# Shaping a minibinder for a PRC-barrel domain

A methionine on a loop is the landmark of this site on a PRC-barrel domain-containing protein from Sphingomonas. The strands beside it carry a mix of hydrophobic, polar and charged side chains. All structures and binding outcomes here come from computation, not measurement.

Target sequence: MSFRTVMLLAAAATLSPSLGQAQETTSPTPAAVPKKGFALKDRDGKKIGTVDMVSASGVVTFIRDMRIYRVPLATVSTNGRTSTTSLSWAEIRN

Starting binder, 87 residues: SREENEANAERVIEPVREAYPGEGEDYLPEVAEIIRKALSRLPTARQKKRVLHAALRIIHKYIMKGVPDPVPQIAREIGRAVEEELA

The two are predicted to dock like this:
Amino acid sequence: MSFRTVMLLAAAATLSPSLGQAQETTSPTPAAVPKKGFALKDRDGKKIGTVDMVSASGVVTFIRDMRIYRVPLATVSTNGRTSTTSLSWAEIRN
Amino acid sequence: SREENEANAERVIEPVREAYPGEGEDYLPEVAEIIRKALSRLPTARQKKRVLHAALRIIHKYIMKGVPDPVPQIAREIGRAVEEELA
């Protein structure tokens, strides 16, 4: 009755845990990216505008006071529906 | 007045030209006239200001998308903004 020892071979199949649970590599948390309509804050936490567009060339735009402003996408981090640039409003409006 | 509305329409066009030099020049003068006419339908300065801000966003959108002749679309969207102010 050692043929139930065959279940040890099944354990070896478990060792190659291509099984979804062991191979459930949780995908990396999707990178949050700025989107149109998200609140945009400067580094001091001041809301400076609302994201208008994100260009393929890596620029986030917003419009205020009848002017178009740009911040580099690399300076922007996003959490939920809020994006924050590492620049201050003073630096951006220059 | 017509002159004030014309000047305010140019104040919308100027930021676009500054941000995107040479873009949309084949239709921006026509858009300025659309804006001037839209402003003439609005009785208050506050309504005019809101429509001017909307117009800038609308123009910026079509410039960024690279739409080659967006005048009908811009006119419709600006017209919608006016209707919402008058509702």

At the start, binder helix 1 lies against the target's M66, I68 and R70, while helix 3 runs from the target's M66 across I63 and T61 to D52, M53 and S55. Every swap is made in the binder and compared with the parent sequence, the best design so far.

## Helix 3 and the M66 loop

Trial 1. What do L52R and K65E, both in helix 3, do together?

Result: Predicted binding is stronger. Binder residue 52 only grazes the target's M66, before and after. E65 brushes the target's M53, whereas K65 has no lasting contact. The binder's Y20 also settles against target I68, and its M64 against target T61. Neither swap can be credited alone, and both enter the parent sequence.

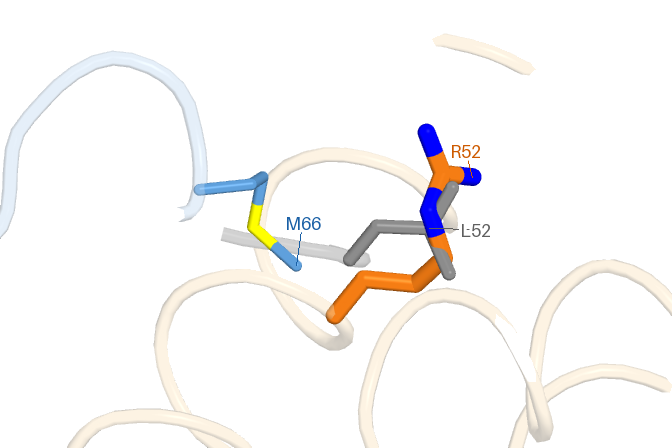
L52R beside target M66, with the old side chain gray, the new one orange and target residues blue. Only one of the repeated predictions is pictured each time, with dashes for its possible hydrogen bonds; only those that persist from model to model count as bonds in the text.

Trial 2. How does L56I, in helix 3, fare?

Result: Predicted affinity decreases. L56 nestles among the target's I63, M66 and I68, and with isoleucine the complex cannot be modelled reliably. Branching nearer the backbone may fit less well in this parent sequence.

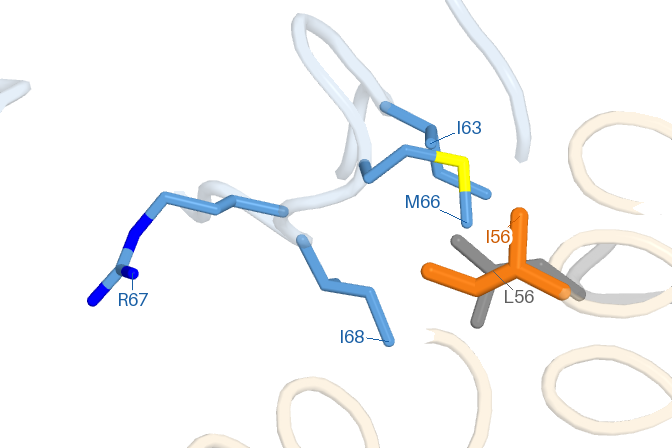
L56I with target I63, M66, R67 and I68.

Trial 3. What follows from V12T in helix 1 with H60D in helix 3?

Result: The pair is predicted to weaken binding. T12 touches the target's M66 more fully than valine does. H60 hydrogen-bonds to the target's D52, whereas D60, though it bonds to target T61, puts a negative charge beside that aspartate. Repulsion is a plausible cause, but the swaps are not separated.

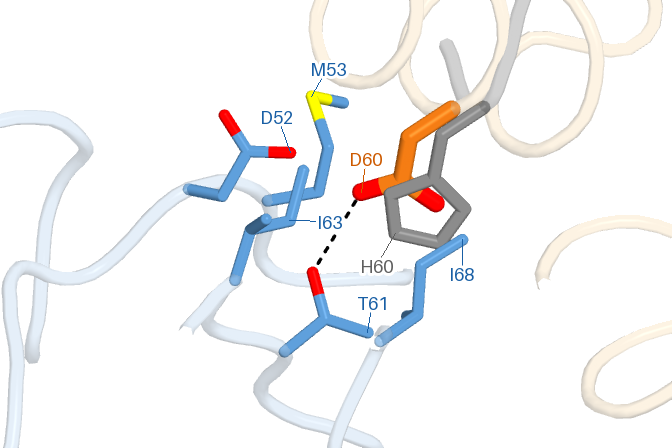
H60D with target D52, M53, T61, I63 and I68.

Trial 4. What about V12W alone?

Result: Predicted binding is much weaker. V12 only skims the target's M66, and tryptophan leaves the binder without a dependable placement. The large, rigid ring may be hard to accommodate here.

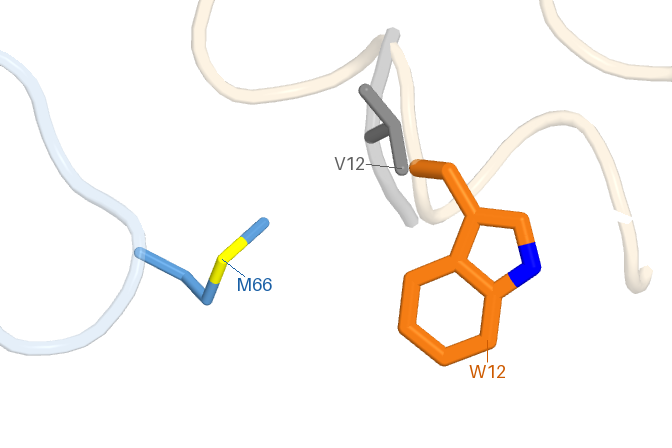
V12W beside target M66.

Trial 5. How do L56Y and K61E, in helix 3, affect binding?

Result: Predicted affinity decreases sharply, and the binding arrangement becomes uncertain. Tyrosine may crowd the target's I63, M66 and I68, where leucine fits. The binder's K61, which rests on target M53, also reverses charge, so either swap could be responsible.

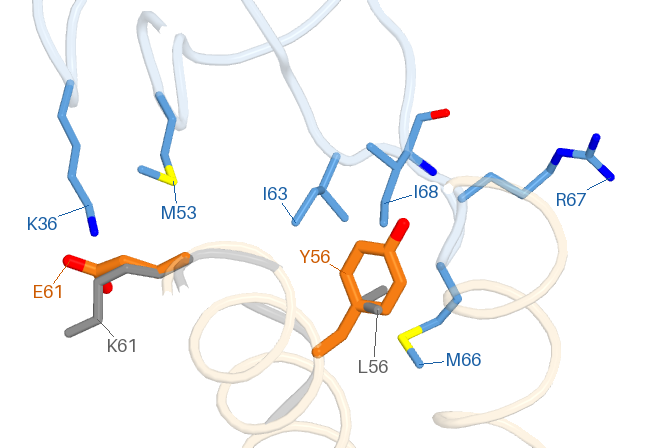
L56Y and K61E, laid onto the earlier design's pose, with target residues including M53, I63, M66 and I68.

## The strands around R70 and M53

Trial 6. What happens with A19L in helix 1 and E65L in helix 3?

Result: Predicted binding is weaker. A19 sits against the target's I68, with a backbone hydrogen bond to target R70, and E65 brushes target M53. The variant has no trustworthy pose, so it is unclear what either leucine does.

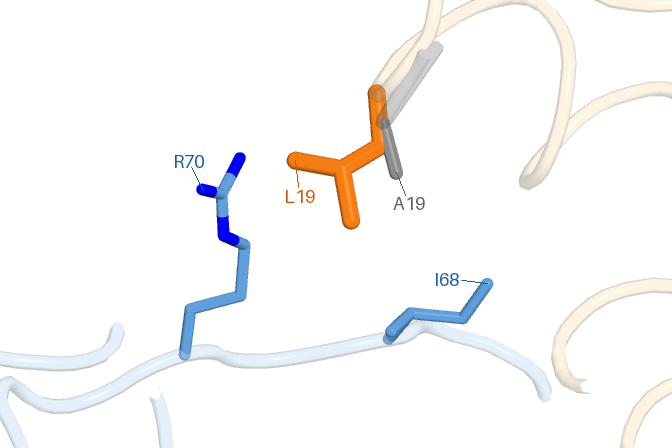
A19L with target I68 and R70.

Trial 7. And if those positions take A19R and E65P?

Result: These swaps are predicted to weaken binding greatly, again without a reliable pose. Arginine brings bulk and positive charge near the target's R70, while proline tends to disrupt a helix. Either could matter.

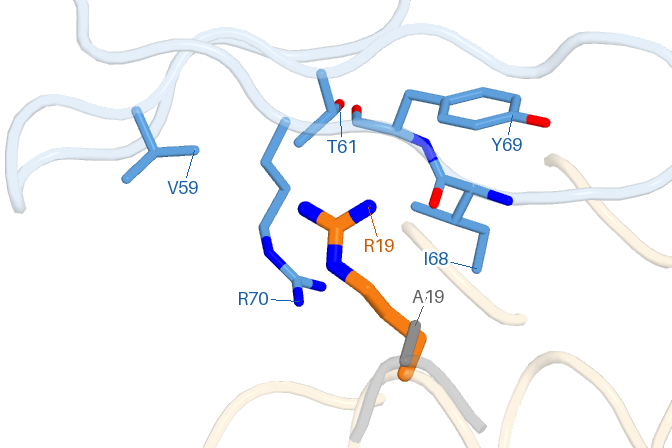
A19R, laid onto the earlier design's pose, with target V59, T61, I68, Y69 and R70.

Trial 8. What does M64E do in helix 3?

Result: Predicted affinity increases greatly. M64 lies against the target's M53, S55 and T61. Glutamate keeps the M53 and S55 contacts, hydrogen-bonds to S55 and forms a salt bridge with target R70. The binder's H60 gains contact with target D52 and M53 and a hydrogen bond to target T61, although its A19 loses the backbone bond to R70. The likely advantage is a side chain that can both lie along the strand and pair with the arginine. M64E joins the parent sequence.

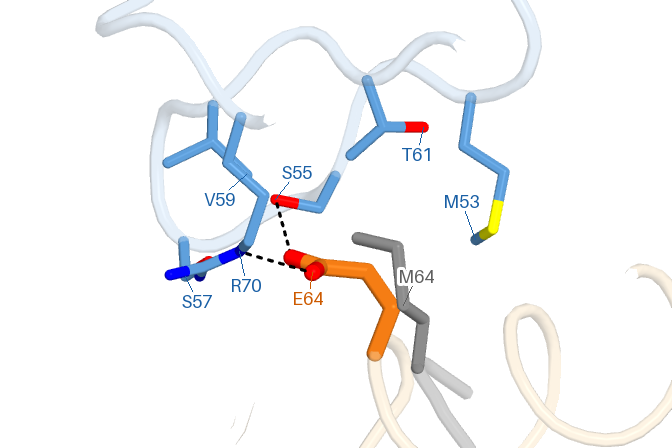
M64E with target M53, S55, S57, V59, T61 and R70.

## Along helix 1

Trial 9. How do V12M and P15S perform together?

Result: Predicted binding is far weaker. M12 has no persistent target contact. P15 rests on the target's M66, whereas S15 moves to target R67 and hydrogen-bonds to the backbone of target I68. In helix 3, H60 loses target I63 and E65 loses target M53, though other contacts form. The new hydrogen bond does not appear to repay the rearrangement, and neither swap can be singled out.

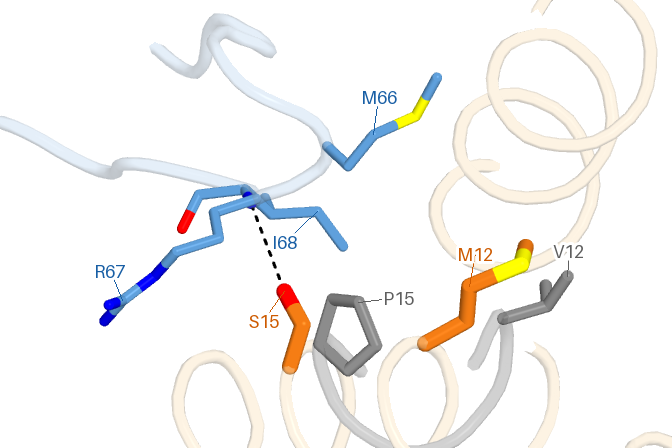
P15S and V12M with target M66, R67 and I68.

Trial 10. What is the effect of E18D?

Result: It is predicted to weaken binding substantially. E18 forms a salt bridge with the target's R67, but D18 makes no lasting contact, and the binder's H60 loses its bond to target T61. Aspartate has the same charge and is one carbon shorter, so reach probably matters.

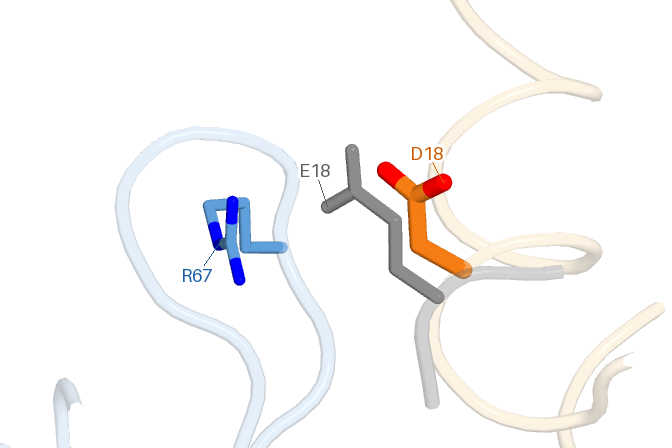
E18D beside target R67.

Trial 11. How does N8E compare?

Result: Predicted affinity is essentially unchanged. Neither side chain holds a contact with the target, which may be why the added charge makes little difference. The parent sequence keeps N8.

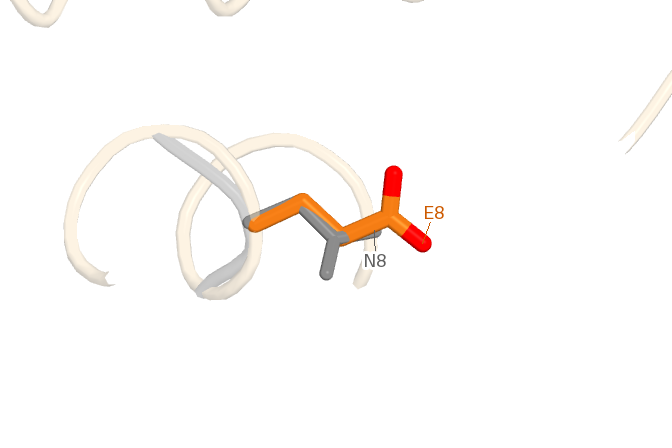
N8E, with no target residue close enough to be drawn.

## The central patch and its surroundings

Trial 12. What happens when E65K restores the starting lysine?

Result: Predicted affinity decreases steeply. E65 lies against the target's M53, while lysine only grazes it, although the binder's A19 regains its backbone bond to target R70. This isolates a preference for glutamate over lysine and suggests that K65E helps in trial 1. Charge may contribute, but no salt bridge accounts for it.

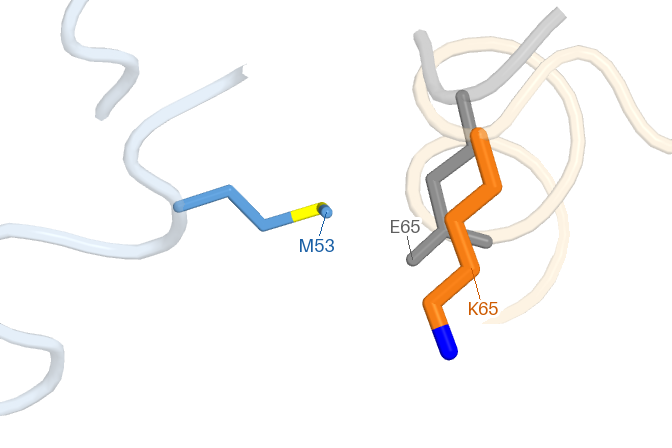
E65K beside target M53.

Trial 13. What does L56I do now that the parent sequence carries E64?

Result: Predicted binding is about the same. Isoleucine keeps the target's M66 and I68 but loses I63. Meanwhile, the binder's R57 forms a salt bridge with target D52 and its E64 reaches target T61, perhaps compensating. Set beside trial 2, this shows that a swap's effect can depend on the rest of the design. L56 stays.

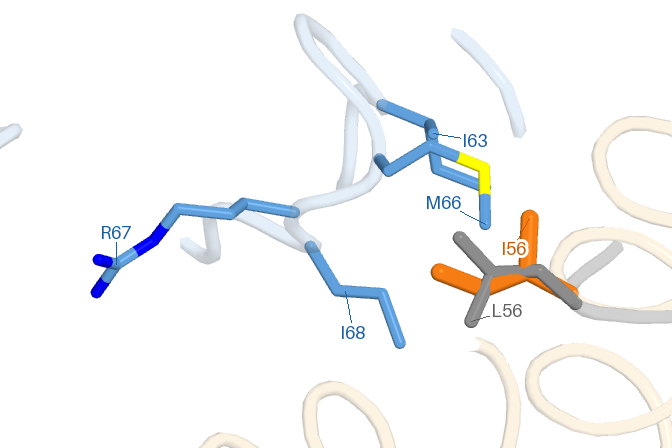
L56I with target I63, M66, R67 and I68.

Trial 14. How does A19L fare alongside E65V?

Result: Predicted binding is much weaker. The parent sequence holds A19 against target I68 and E65 against target M53, but the variant cannot be placed with confidence. Crowding at 19 and loss of the glutamate are both possible causes.

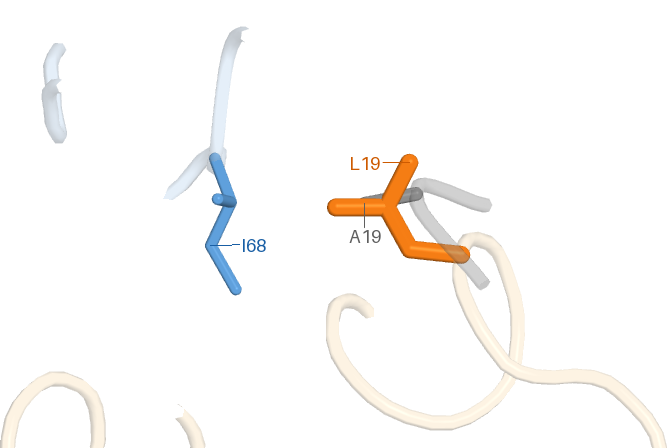
A19L beside target I68.

Trial 15. What comes of E4D, early in helix 1?

Result: Predicted affinity decreases. Neither residue is in regular contact with the target, yet the binder's H60 loses side-chain packing with target D52 and I63. The contacts do not explain how this distant swap acts.

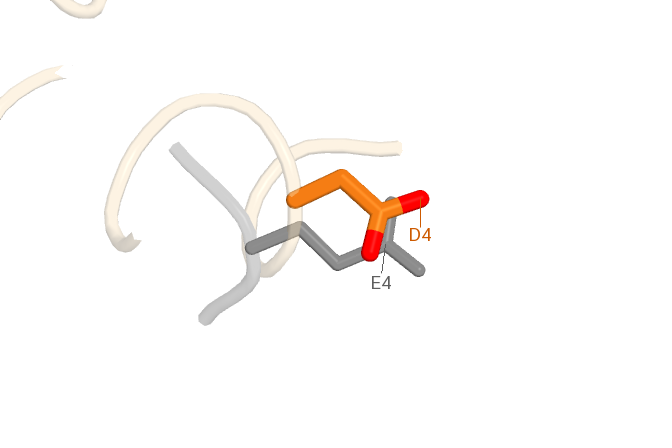
E4D, with no target residue close enough to be drawn.

Trial 16. What about D26H, in a binder loop, with R52L in helix 3?

Result: The pair is predicted to strengthen binding. Binder residue 26 stays clear of the target, and residue 52 still just skims target M66. The binder's R57 gains contact with target D52 and its E64 with target T61, while its H60 loses the hydrogen bond to D52. These shifts offer no clear cause, and neither swap is isolated. Both pass into the parent sequence.

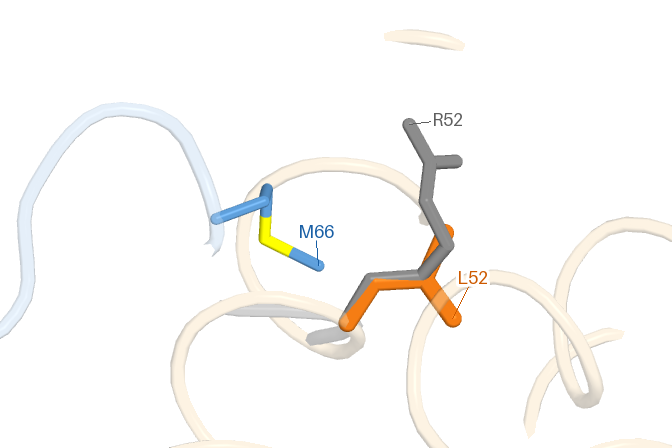
R52L beside target M66, with the old binder laid onto the new pose.

## The edges of the interface

Trial 17. What does R11W do in helix 1?

Result: Predicted affinity decreases markedly. Tryptophan presses against the target's M66, which arginine only brushes. The binder's H60 regains its bond to target D52, but its R57 loses D52 and its E64 loses target T61. Extra bulk at this edge may shift helix 3.

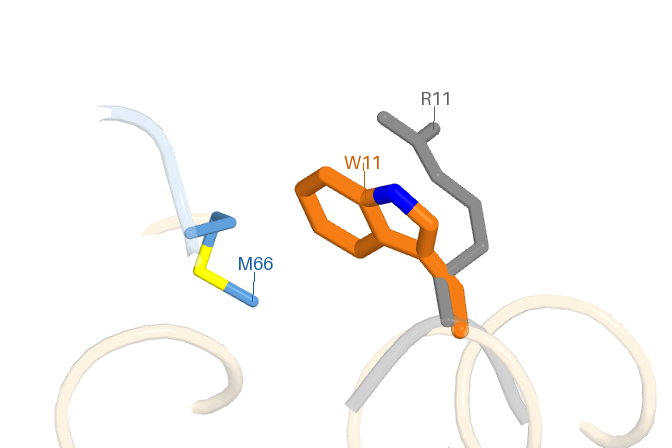
R11W beside target M66.

Trial 18. What happens when A19L is paired with E65F?

Result: Predicted binding is far weaker, with no credible pose to show what replaces the contacts with target I68 and M53. Every variant carrying A19L loses ground, but each also replaces E65, so the cost of leucine alone is unknown.

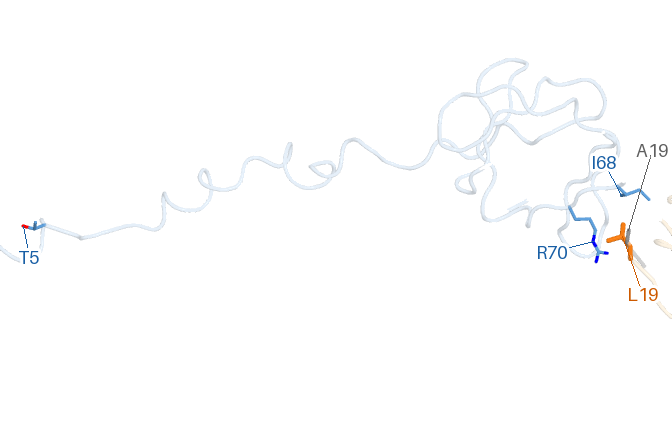
A19L with target T5, I68 and R70.

Trial 19. How does E64F compare in helix 3?

Result: It is predicted to weaken binding. Phenylalanine covers the target's M53, S55 and T61 and adds V54, but cannot form the salt bridge with target R70. The binder's A19 and H60 regain hydrogen bonds, while its Y20, R57 and H60 lose packing contacts. As with methionine, hydrophobic contact here seems worth less than the charge pair.

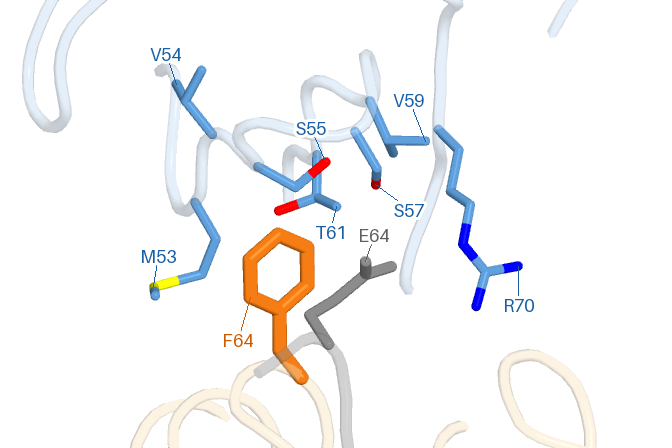
E64F with target M53, V54, S55, S57, V59, T61 and R70.

## What this target wants

The best design is the parent sequence from trial 16. It differs from the start by D26H, M64E and K65E, has a confidently modelled interface and is predicted to bind much more strongly.

Final binder: SREENEANAERVIEPVREAYPGEGEHYLPEVAEIIRKALSRLPTARQKKRVLHAALRIIHKYIEEGVPDPVPQIAREIGRAVEEELA

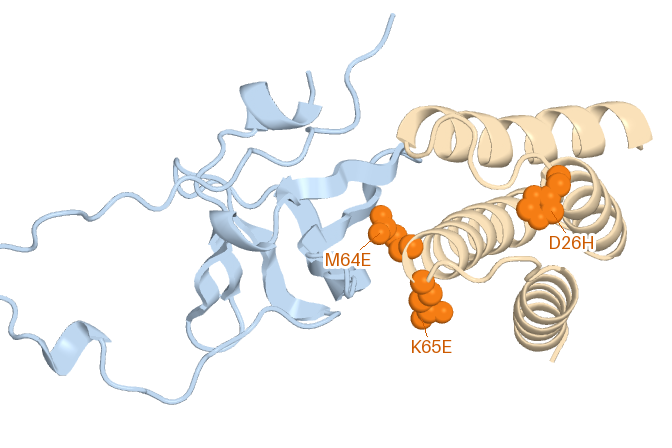
The final complex, with the target pale blue, the binder pale orange and the side chains that differ from the start as orange spheres.

The predictions favor a hydrophobic center flanked by well-placed acids. The binder's L56 meets the target's I63, M66 and I68, with isoleucine tolerated only in the later parent sequence. The binder's P15 and H53 lie against target M66, and its A19 and Y20 against target I68. Its R57 and H60 span target D52 and I63, with H60 also bonding to target T61, and its K61 rests on target M53.

The clearest predicted preferences are for glutamate: at binder position 64 to pair with target R70, at 18 to reach target R67, and at 65, rather than lysine, beside target M53.

The predictions disfavor tryptophan at binder positions 11 and 12, and shortening E18 or E4 to aspartate. On the weaker evidence of paired swaps, they also favor keeping P15, keeping position 19 small, avoiding tyrosine at 56, and avoiding an acid at 60, next to the target's D52.